Side-chain changes in a minibinder against Halorhodospira UbiV

Target, the ubiquinone biosynthesis protein UbiV: MFALSQPANLQKTWVENAAMRISLGPIQYYWPAEQIKSFYDQLRGKVELIYLGETVCGRRREMGPAEWVGLGKELAEEGHEVVLSALGLVEARSEAAQVKRLCENGDFMVEANDFTAISFLEANKTPFVAGPSLNIYSGRALREMQKLGARRWVPPVELPGQGLRQVLSEFAELSEDPMETEVYAYGRMPLAFSARCFTARHYGLGKDDCDFVCKNHPEGLGVVTRAGESFLTINGIQAQSFGCLNLLPALTDMKQMGVSAVRLSPRPVDMTEVVEAFRAGINGEDVQLTEPDPGMQCDGYWWGQPGCGSRAVENYQAET

Starting binder, 64 residues: MSDIEDDMEDVVEYFKDLLGDDVEFDEDDKRFMWQIFRKEFRNHYNISEDEAEKLLQKVLKKYS

This is the structural model for those sequences.
């Protein structure tokens, strides 16, 4: 006898049709504490999901771990889901100790951005977010992360839209348990980490004696080549795109794939209009973003094309 | 293939403009450039990771 059970599929369909959440990713730059707090004050109550913590350089200290947790508790009391994001490159013992303490915070989920964080989180059987720098490109790799405790996945920024669809399809064949997917949809894209601080190196300084010159560059250090082209933004030990990713036009495809959230990466500008544009697009409105920096937007990676430099900005495909 | 080599050279030239023309790239610098190159160009050219790495090493020799 075939028992026709609609409830399980209806429940899954209802969860997949739940409103896509807006996420505010971790601040990637070294801002003064006053600027950090002002940034969050502008966006309180406007997004569902907030990532806090230092992801780039373990020497940055405008906000210490206790201050990040304190801010997180305030935001959580206001109804935000708070996640603590860990360092993307862990090489020194002091960095590993910092990550270990973050993973043992006791209050919030952790975004793992390096396998060091995963080892601590798995050892304690703590659910976590698998961050974009873990370089997970397949449903099988994602299933292995799920076995280690991952409950949310942030795909690598360079994974094309069709690649994302393929990963999610493959994962669905391997696991009946859901995985939340959060797509990096706006902002400068993290591309690489080095043991060397290229910001300090540009100033002729060493990493250990850097005078925190990265503070002089609240959205990173850009160089226009002698040929007149821009390619990257340098942010301490991290390289980012020159262009500002904007996947607002891809929201319908993301909904169809079952994407749970879109990540807006902080920029040192008033992001209220960015949040409002993504909210309207999630709600099905045909909206265009009023750009904080006109002519800087890109989407090449979504289409399997180069996606970070001035040529990607020139090729921006928002209308198609 | 010449278009991919030109793109690889653009990455290297960016870092020369950032750090100065006399910079010598060590192995950490090469790994950093490799991360950037892999993200930016492999999907576009649809080549294997081994082929892309070989091409990057060829380009880097021009600047040694």
């Amino acid at each position: 006898m075939f028992a026709l059970s609609q409830p399980a599929n209806l429940q899954k369909t209802w969860v997949e049709n739940a409103a896509m959440r807006i996420s505010l990713g971790p601040i990637q730059y070294y801002w003064p504490a006053e600027q950090i707090k002002s940034f969050y004050d502008q966006l309180r109550g406007k997004v569902e999901l907030i990532y806090l913590g230092e992801t780039v350089c373990g020497r940055r200290r405008e906000m210490g771990p206790a201050e990040w947790v304190g801010l997180g508790k305030e935001l959580a009391e206001e109804g935000h889901e708070v996640v603590l994001s860990a360092l993307g490159l862990v090489e020194a013992r002091s960095e590993a100790a910092q990550v270990k303490r973050l993973c043992e915070n006791g209050d919030f989920m952790v975004e793992a951005n390096d396998f060091t964080a995963i080892s601590f989180l798995e050892a304690n059987k703590t659910p976590f977010v698998a961050g974009p720098s873990l370089n997970i490109y397949s449903g099988r790799a994602l299933r292995e992360m799920q076995k280690l405790g991952a409950r949310r996945w942030v795909p690598p920024v360079e994974l094309p839209g069709q690649g994302l669809r393929q990963v999610l399809s493959e994962f669905a064949e391997l696991s009946e348990d859901p995985m939340e997917t959060e797509v990096y949809a706006y902002g400068r894209m993290p591309l690489a980490f080095s043991a060397r601080c290229f910001t300090a190196r540009h100033y002729g300084l060493g990493k250990d004696d850097c005078d925190f010159v990265c503070k002089n560059h609240p959205e990173g250090l850009g160089v226009v080549t002698r040929a007149g082209e821009s390619f990257l933004t340098i942010n301490g030990i991290q390289a980012q795109s020159f262009g500002c990713l904007n996947l607002l036009p891809a929201l319908t495809d993301m909904k169809q794939m079952g994407v749970s959230a879109v990540r807006l990466s902080p920029r040192p500008v008033d992001m209220t209009e960015v949040v409002e544009a993504f909210r309207a697009g999630i709600n099905g409105e045909d909206v265009q973003l009023t750009e904080p920096d006109p002519g800087m937007q890109c989407d090449g990676y979504w289409w399997g094309q180069p996606g970070c430099g001035s040529r990607a900005v020139e090729n921006y495909q928002a209308e198609t | 293939m010449s278009d991919i080599e030109d793109d690889m050279e653009d990455v290297v030239e960016y870092f020369k403009d950032l750090l100065g023309d006399d910079v010598e790239f060590d192995e950490d610098d090469k790994r950093f450039m490799w991360q950037i190159f892999r993200k930016e160009f492999r999907n576009h050219y649809n080549i294997s990771e081994d082929e892309a790495e070989k091409l990057l090493q060829k380009v880097l020799k021009k600047y040694s």

Each effect reported here rests on a prediction, with structures and outcomes alike computed rather than measured. Residues cited with numbers up to 64 are the binder's, and all higher numbers are the target's.

The site centred on a hydrophobic surface that included Ala192, Phe198, Phe231, Leu232 and Ile234. The binder covered it with Val11, Tyr14, Phe15, Leu18 and Leu19 from helix 1, and Phe32 and Ile36 from helix 2. Around it lay the target's Arg196, Arg201, Arg226 and Glu158, and the segment from Tyr301 to Cys308. Each design was made from and compared with the current lead, initially the starting binder.

Design 1. For leucine 19 to phenylalanine with arginine 38 to methionine, the prediction was looser binding. Phe19 in helix 1 met the same target residues as leucine, Phe198 and Arg201, while Met38 in helix 2 gave up a marginal contact with Asn135. Binder Tyr14 lost Leu232 and Ile234, so the larger ring may have unsettled helix 1 without adding a partner.

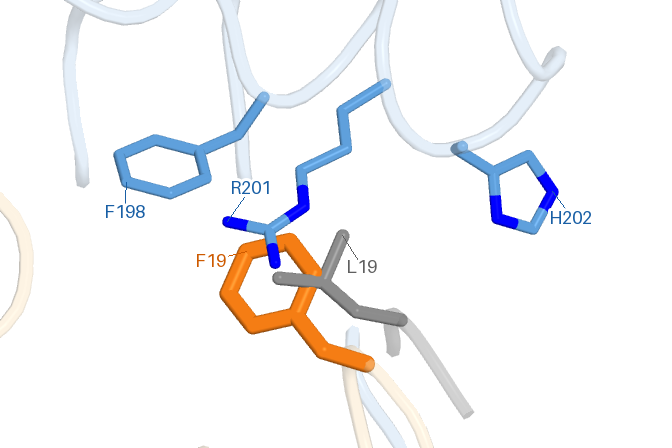
Leucine 19 to phenylalanine beside Phe198, Arg201 and His202, with the old side chain gray, the new one orange and target residues blue. Each close-up shows one of several predicted models, with close polar atoms joined by dashes; the text goes by what most predictions agree on, which may be fewer bonds.

Design 2. With glutamate 13 to arginine and lysine 39 to tyrosine, the binder was expected to bind less avidly. Position 13 in helix 1 had no stable target contact in either form. Tyr39 in helix 2 reached Val157 and Tyr301, but lost lysine's hydrogen bond to Asn135 and replaced the Glu158 salt bridge with a hydrogen bond. The extra packing apparently did not make up for the charge.

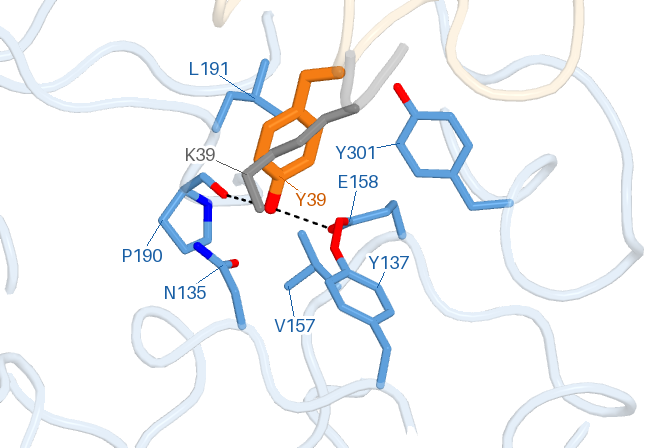
Lysine 39 to tyrosine with target Asn135, Val157, Glu158, Leu191 and Tyr301.

Design 3. The variant carrying arginine 42 to valine and alanine 52 to glycine was compared with the current lead, and its predicted binding was better. Neither position, in helices 2 and 3 respectively, made a stable target contact before or after, so the contacts did not explain the gain. Both changes were carried forward.

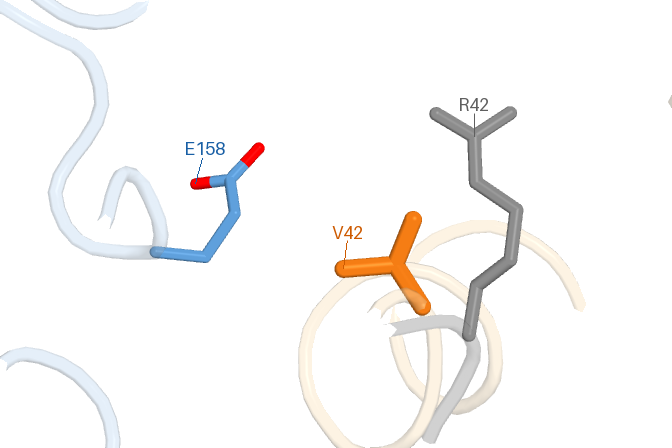
Arginine 42 to valine with target Glu158.

Design 4. Computed affinity following valine 11 to phenylalanine and lysine 39 to methionine was much lower. Phe11 in helix 1 still lay against target Phe231, although nearby Tyr14 lost its hydrogen bond to the Leu232 backbone. Met39 kept the packing against Glu158 and Leu191 but could not form the salt bridge. Crowding, the missing charge or both could have been responsible.

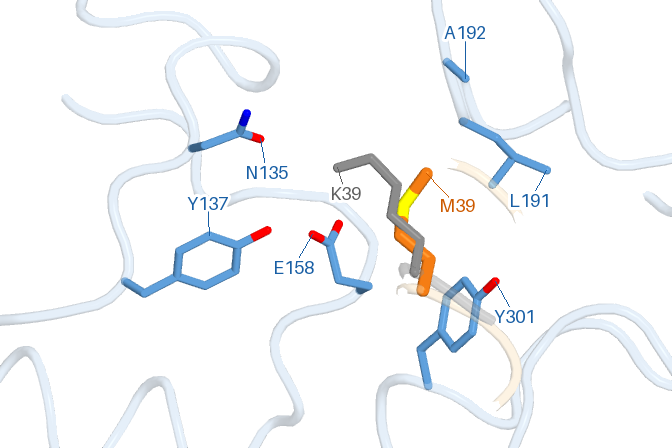
Lysine 39 to methionine with target Glu158, Leu191 and Tyr301.

Design 5. Introduced together, aspartate 17 to histidine and aspartate 29 to isoleucine were a large setback for predicted binding. Asp17 in helix 1 had touched target Thr225 and paired with Arg226, whereas histidine held neither. Ile29 in helix 2 exchanged salt bridges with Arg196 and Arg201 for packing against Arg196 and Phe198, and the binder shifted. This suggested that the target's arginines were better served by acidic partners.

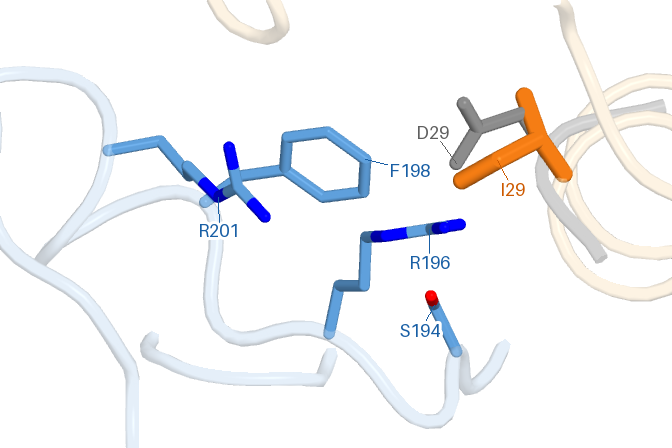
Aspartate 29 to isoleucine with target Ser194, Arg196, Phe198 and Arg201.

Design 6. With aspartate 29 to asparagine and asparagine 43 to glutamine, the binder's modelled hold on the target loosened. Asn29, similar in shape to aspartate but neutral, lost both salt bridges. Gln43, at the end of helix 2, traded glancing contacts for packing against target Tyr301. The binder moved and Tyr14 left Phe231 and Leu232, possibly because position 29 no longer supplied a charged anchor.

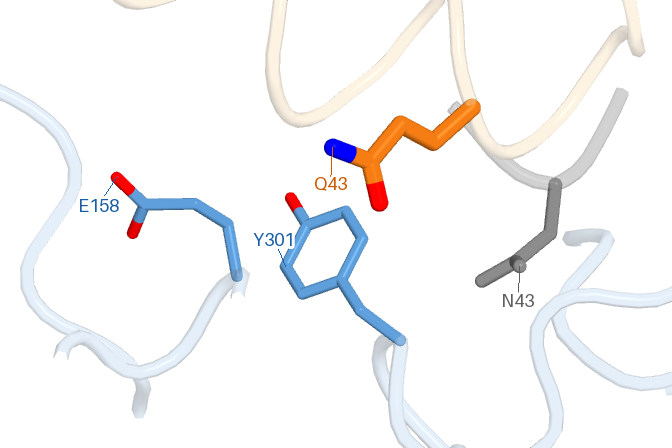
Asparagine 43 to glutamine with target Glu158 and Tyr301, the old binder superimposed on the new pose.

Design 7. For glutamine 35 to tryptophan with lysine 39 to serine, the prediction was much looser binding. Trp35 in helix 2 stayed against target Ala192 but lost glutamine's hydrogen bond to the Phe193 backbone. Ser39 held neither Glu158 nor Leu191, presumably being too short. The costs of the two losses could not be separated.

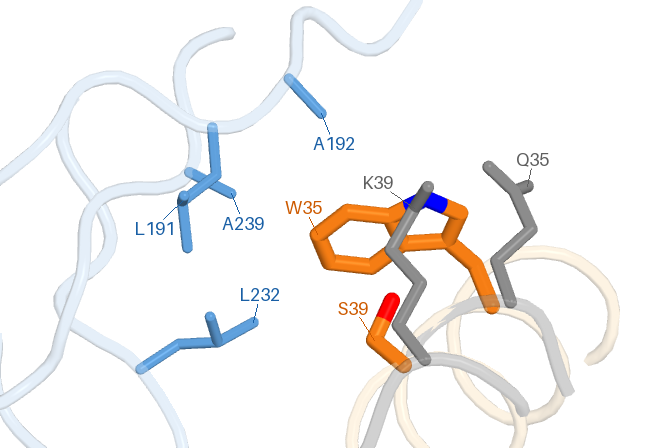
Glutamine 35 to tryptophan and lysine 39 to serine with target Leu191, Ala192, Leu232 and Ala239, the old binder superimposed on the new pose.

Design 8. With phenylalanine 32 to isoleucine and arginine 38 to isoleucine, the binder was expected to bind far less avidly. The Phe32 ring in helix 2 had nested among target Ala192, Phe193, Ser194, Phe198 and Ala239. Ile32 only grazed Arg196 and Phe198, and the binder adopted a different placement. Because Arg38 had made only marginal contacts, removal of the ring seemed the likelier cause.

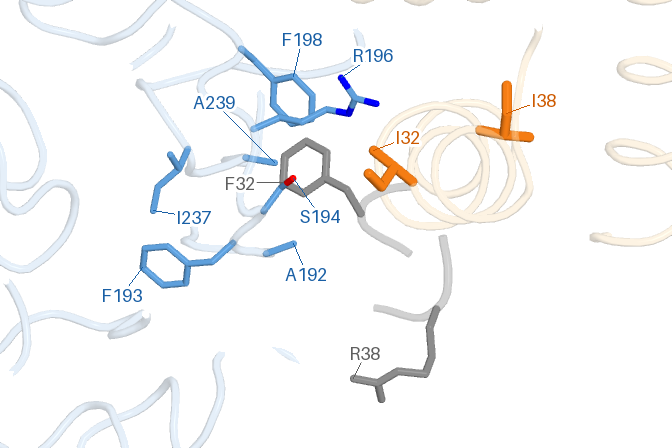
Phenylalanine 32 to isoleucine and arginine 38 to isoleucine with target Ala192, Phe193, Ser194, Phe198 and Ala239.

Design 9. The variant carrying aspartate 29 to valine and phenylalanine 41 to lysine was predicted to bind much worse than the current lead. Val29 rested against target Arg196 without either salt bridge, and Lys41 in helix 2 lost the ring's contact with Pro306. Binder Tyr14 again left Phe231 and Leu232. The result was consistent with a need for negative charge at position 29, although Lys41 may have contributed.

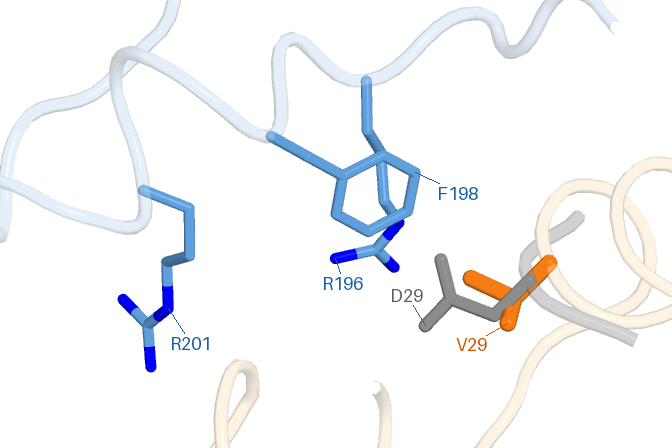
Aspartate 29 to valine with target Arg196, Phe198 and Arg201.

Design 10. Computed affinity following leucine 18 to asparagine and arginine 38 to leucine fell sharply. Leu18 in helix 1 had fitted against target Phe198, His202, Leu221, Val223 and Ile234, whereas Asn18 merely brushed Arg201. Leu38 lost arginine's faint contacts, and the binder shifted. A small polar amide was probably a poor match for the mostly hydrophobic patch that Leu18 had covered.

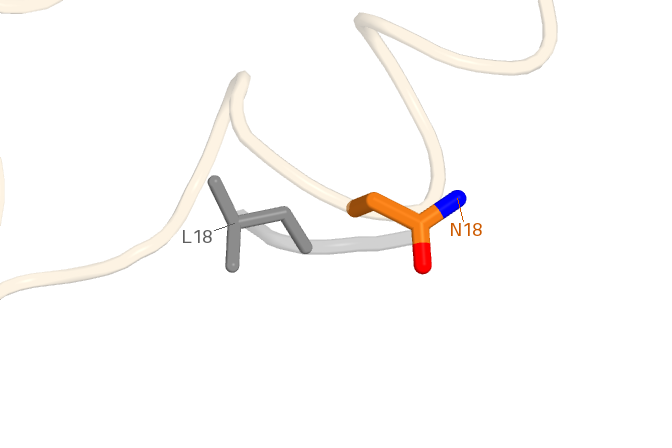
Leucine 18 to asparagine, the old binder superimposed on the new pose, with no target residue near enough to draw.

Design 11. Introduced together, tyrosine 14 to glutamine and glutamate 40 to lysine were a major setback for predicted binding. Gln14 hydrogen-bonded to the target's Thr225 backbone but lost Val223, Leu232 and Ile234. Glu40 in helix 2 had hydrogen-bonded to Tyr301 and the backbone of Gly307 and Cys308, while lysine kept only the packing against Phe231. Lysine's side chain cannot accept hydrogen bonds, which plausibly added to the cost of removing the ring.

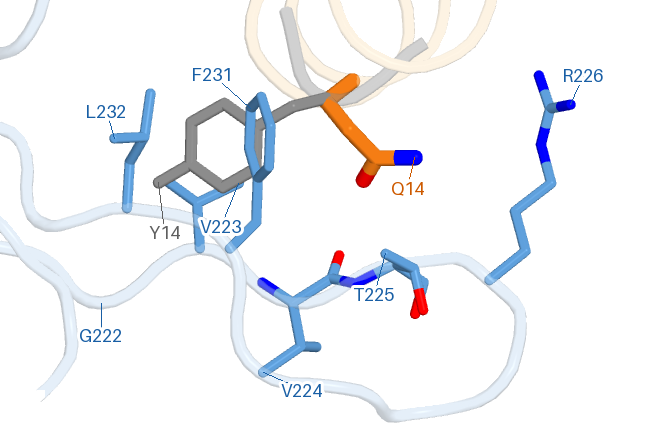
Tyrosine 14 to glutamine with target Val223, Thr225, Phe231 and Leu232.

Design 12. With aspartate 29 to tryptophan and glutamate 40 to glycine, the modelled hold loosened greatly. Trp29 only skimmed target Arg196 and Phe198, and Gly40 had no side chain to bond with Tyr301, Gly307 or Cys308. The binder shifted, probably because helix 2 had lost an acidic anchor near each end.

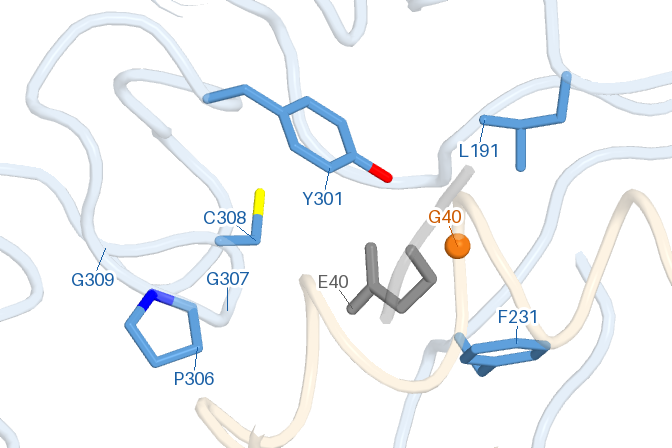
Glutamate 40 to glycine with target Phe231, Tyr301, Pro306, Gly307 and Cys308.

Design 13. For valine 23 to aspartate with lysine 39 to glutamate, the prediction was looser binding. In the loop after helix 1, Asp23 turned a slight contact with target Arg201 into a salt bridge. Glu39, however, placed a negative charge against Glu158, lysine's former partner, and the binder moved. That repulsion may have outweighed any benefit from the loop.

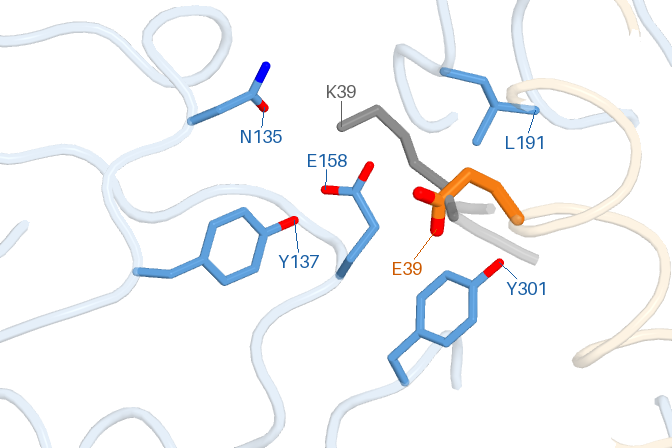
Lysine 39 to glutamate with target Glu158, Leu191 and Tyr301.

Design 14. With glutamate 40 to isoleucine and histidine 44 to valine, the binder was expected to bind less avidly. Val44, just past helix 2, lay against target Pro306 as histidine had. Ile40 kept Phe231 but lost the hydrogen bonds to Tyr301, Gly307 and Cys308, suggesting that hydrophobic contact alone was insufficient there.

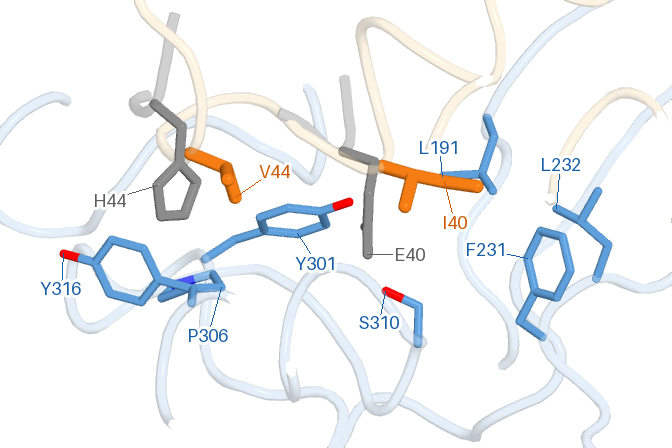
Glutamate 40 to isoleucine and histidine 44 to valine with target Phe231, Tyr301 and Pro306.

Design 15. The variant carrying valine 23 to glutamate and phenylalanine 41 to valine was compared with the current lead, and its predicted binding was better. Where Val23 had scarcely reached target Arg201, Glu23 formed salt bridges with both Arg196 and Arg201. Val41 gave up Pro306. In helix 1, Tyr14 left Phe231 and Leu232, which gained contacts from Asp7 and Val11 respectively. The new salt bridges were a plausible source of the gain, though neither change was tested alone. Both were carried forward.

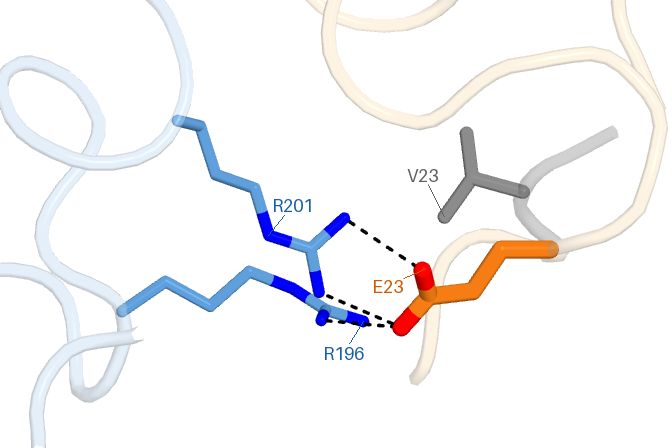
Valine 23 to glutamate with target Arg196 and Arg201, the old binder superimposed on the new pose.

Design 16. Computed affinity following asparagine 43 to isoleucine and histidine 44 to lysine was lower. In the current lead, Asn43 hydrogen-bonded to the target's Glu158 backbone and lay against Tyr301, Gly304 and Gln305. Ile43 packed similarly without the bond, while Lys44 made fuller contact with Pro306 than histidine had. Loss of the amide may have been the main cost.

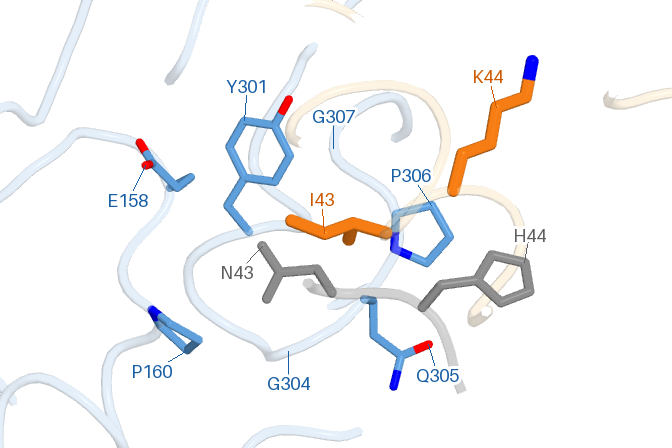
Asparagine 43 to isoleucine and histidine 44 to lysine with target Glu158, Tyr301, Gln305 and Pro306.

Design 17. Introduced together, isoleucine 36 to methionine and asparagine 43 to isoleucine were a large setback for predicted binding. Met36, midway along helix 2, kept target Leu232 and Ala239 but lost Leu191 and Ala192. Ile43 this time made no stable contact. The steeper fall than in design 16 hinted that methionine fitted poorly, although the two designs also differed at position 44.

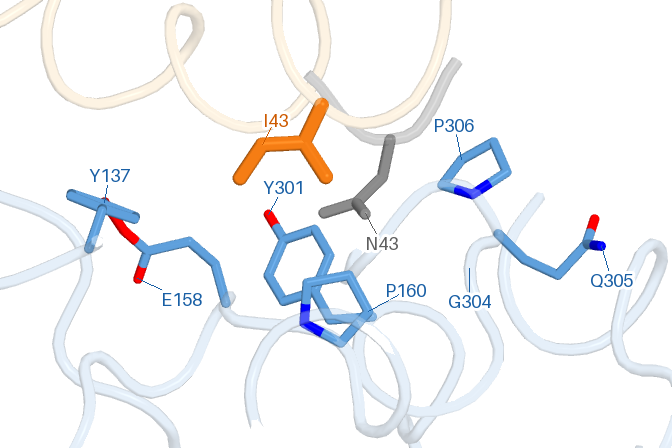
Asparagine 43 to isoleucine with target Glu158, Tyr301, Gly304 and Gln305.

Design 15 had the best predicted binding overall. It differed from the start by valine 23 to glutamate, phenylalanine 41 to valine, arginine 42 to valine and alanine 52 to glycine, and its interface was modelled with confidence.

Final sequence: MSDIEDDMEDVVEYFKDLLGDDEEFDEDDKRFMWQIFRKEVVNHYNISEDEGEKLLQKVLKKYS

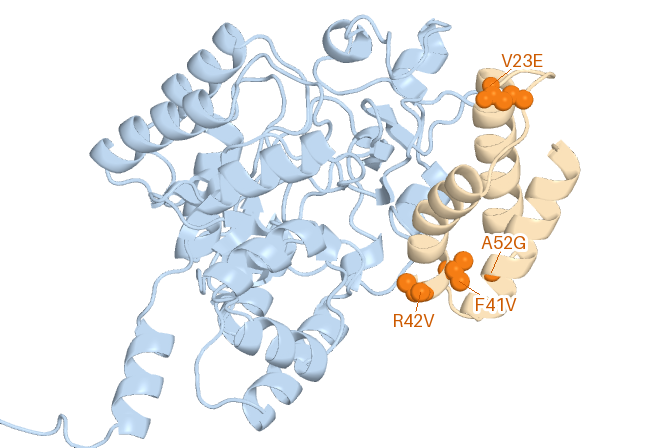
The final complex, with the target pale blue, the binder pale orange and side chains that differ from the start as orange spheres.

Since all changes came in pairs, preferences at single positions remained inferences. At the centre of the site, the predictions favored well-fitted hydrophobic side chains: an aromatic ring at binder position 32, leucine at 18 and isoleucine at 36, alongside Val11 and Phe15. Around the edge they favored aspartate at 29 and glutamate at 23 near target Arg196 and Arg201, and glutamate at 40 for Tyr301 and the nearby loop backbone. The amides of Gln35 and Asn43 supplied further hydrogen bonds to the target backbone.

The predictions also favored positive charge near target Glu158. Every design that replaced Lys39 fared worse, although in the final complex Arg38 made the salt bridge while Lys39 packed alongside and bonded to the Leu191 backbone. They argued against removing the acids at 29 or 40, placing an acid opposite Glu158, substituting smaller or polar residues in the hydrophobic centre, and adding bulk that found no new partner.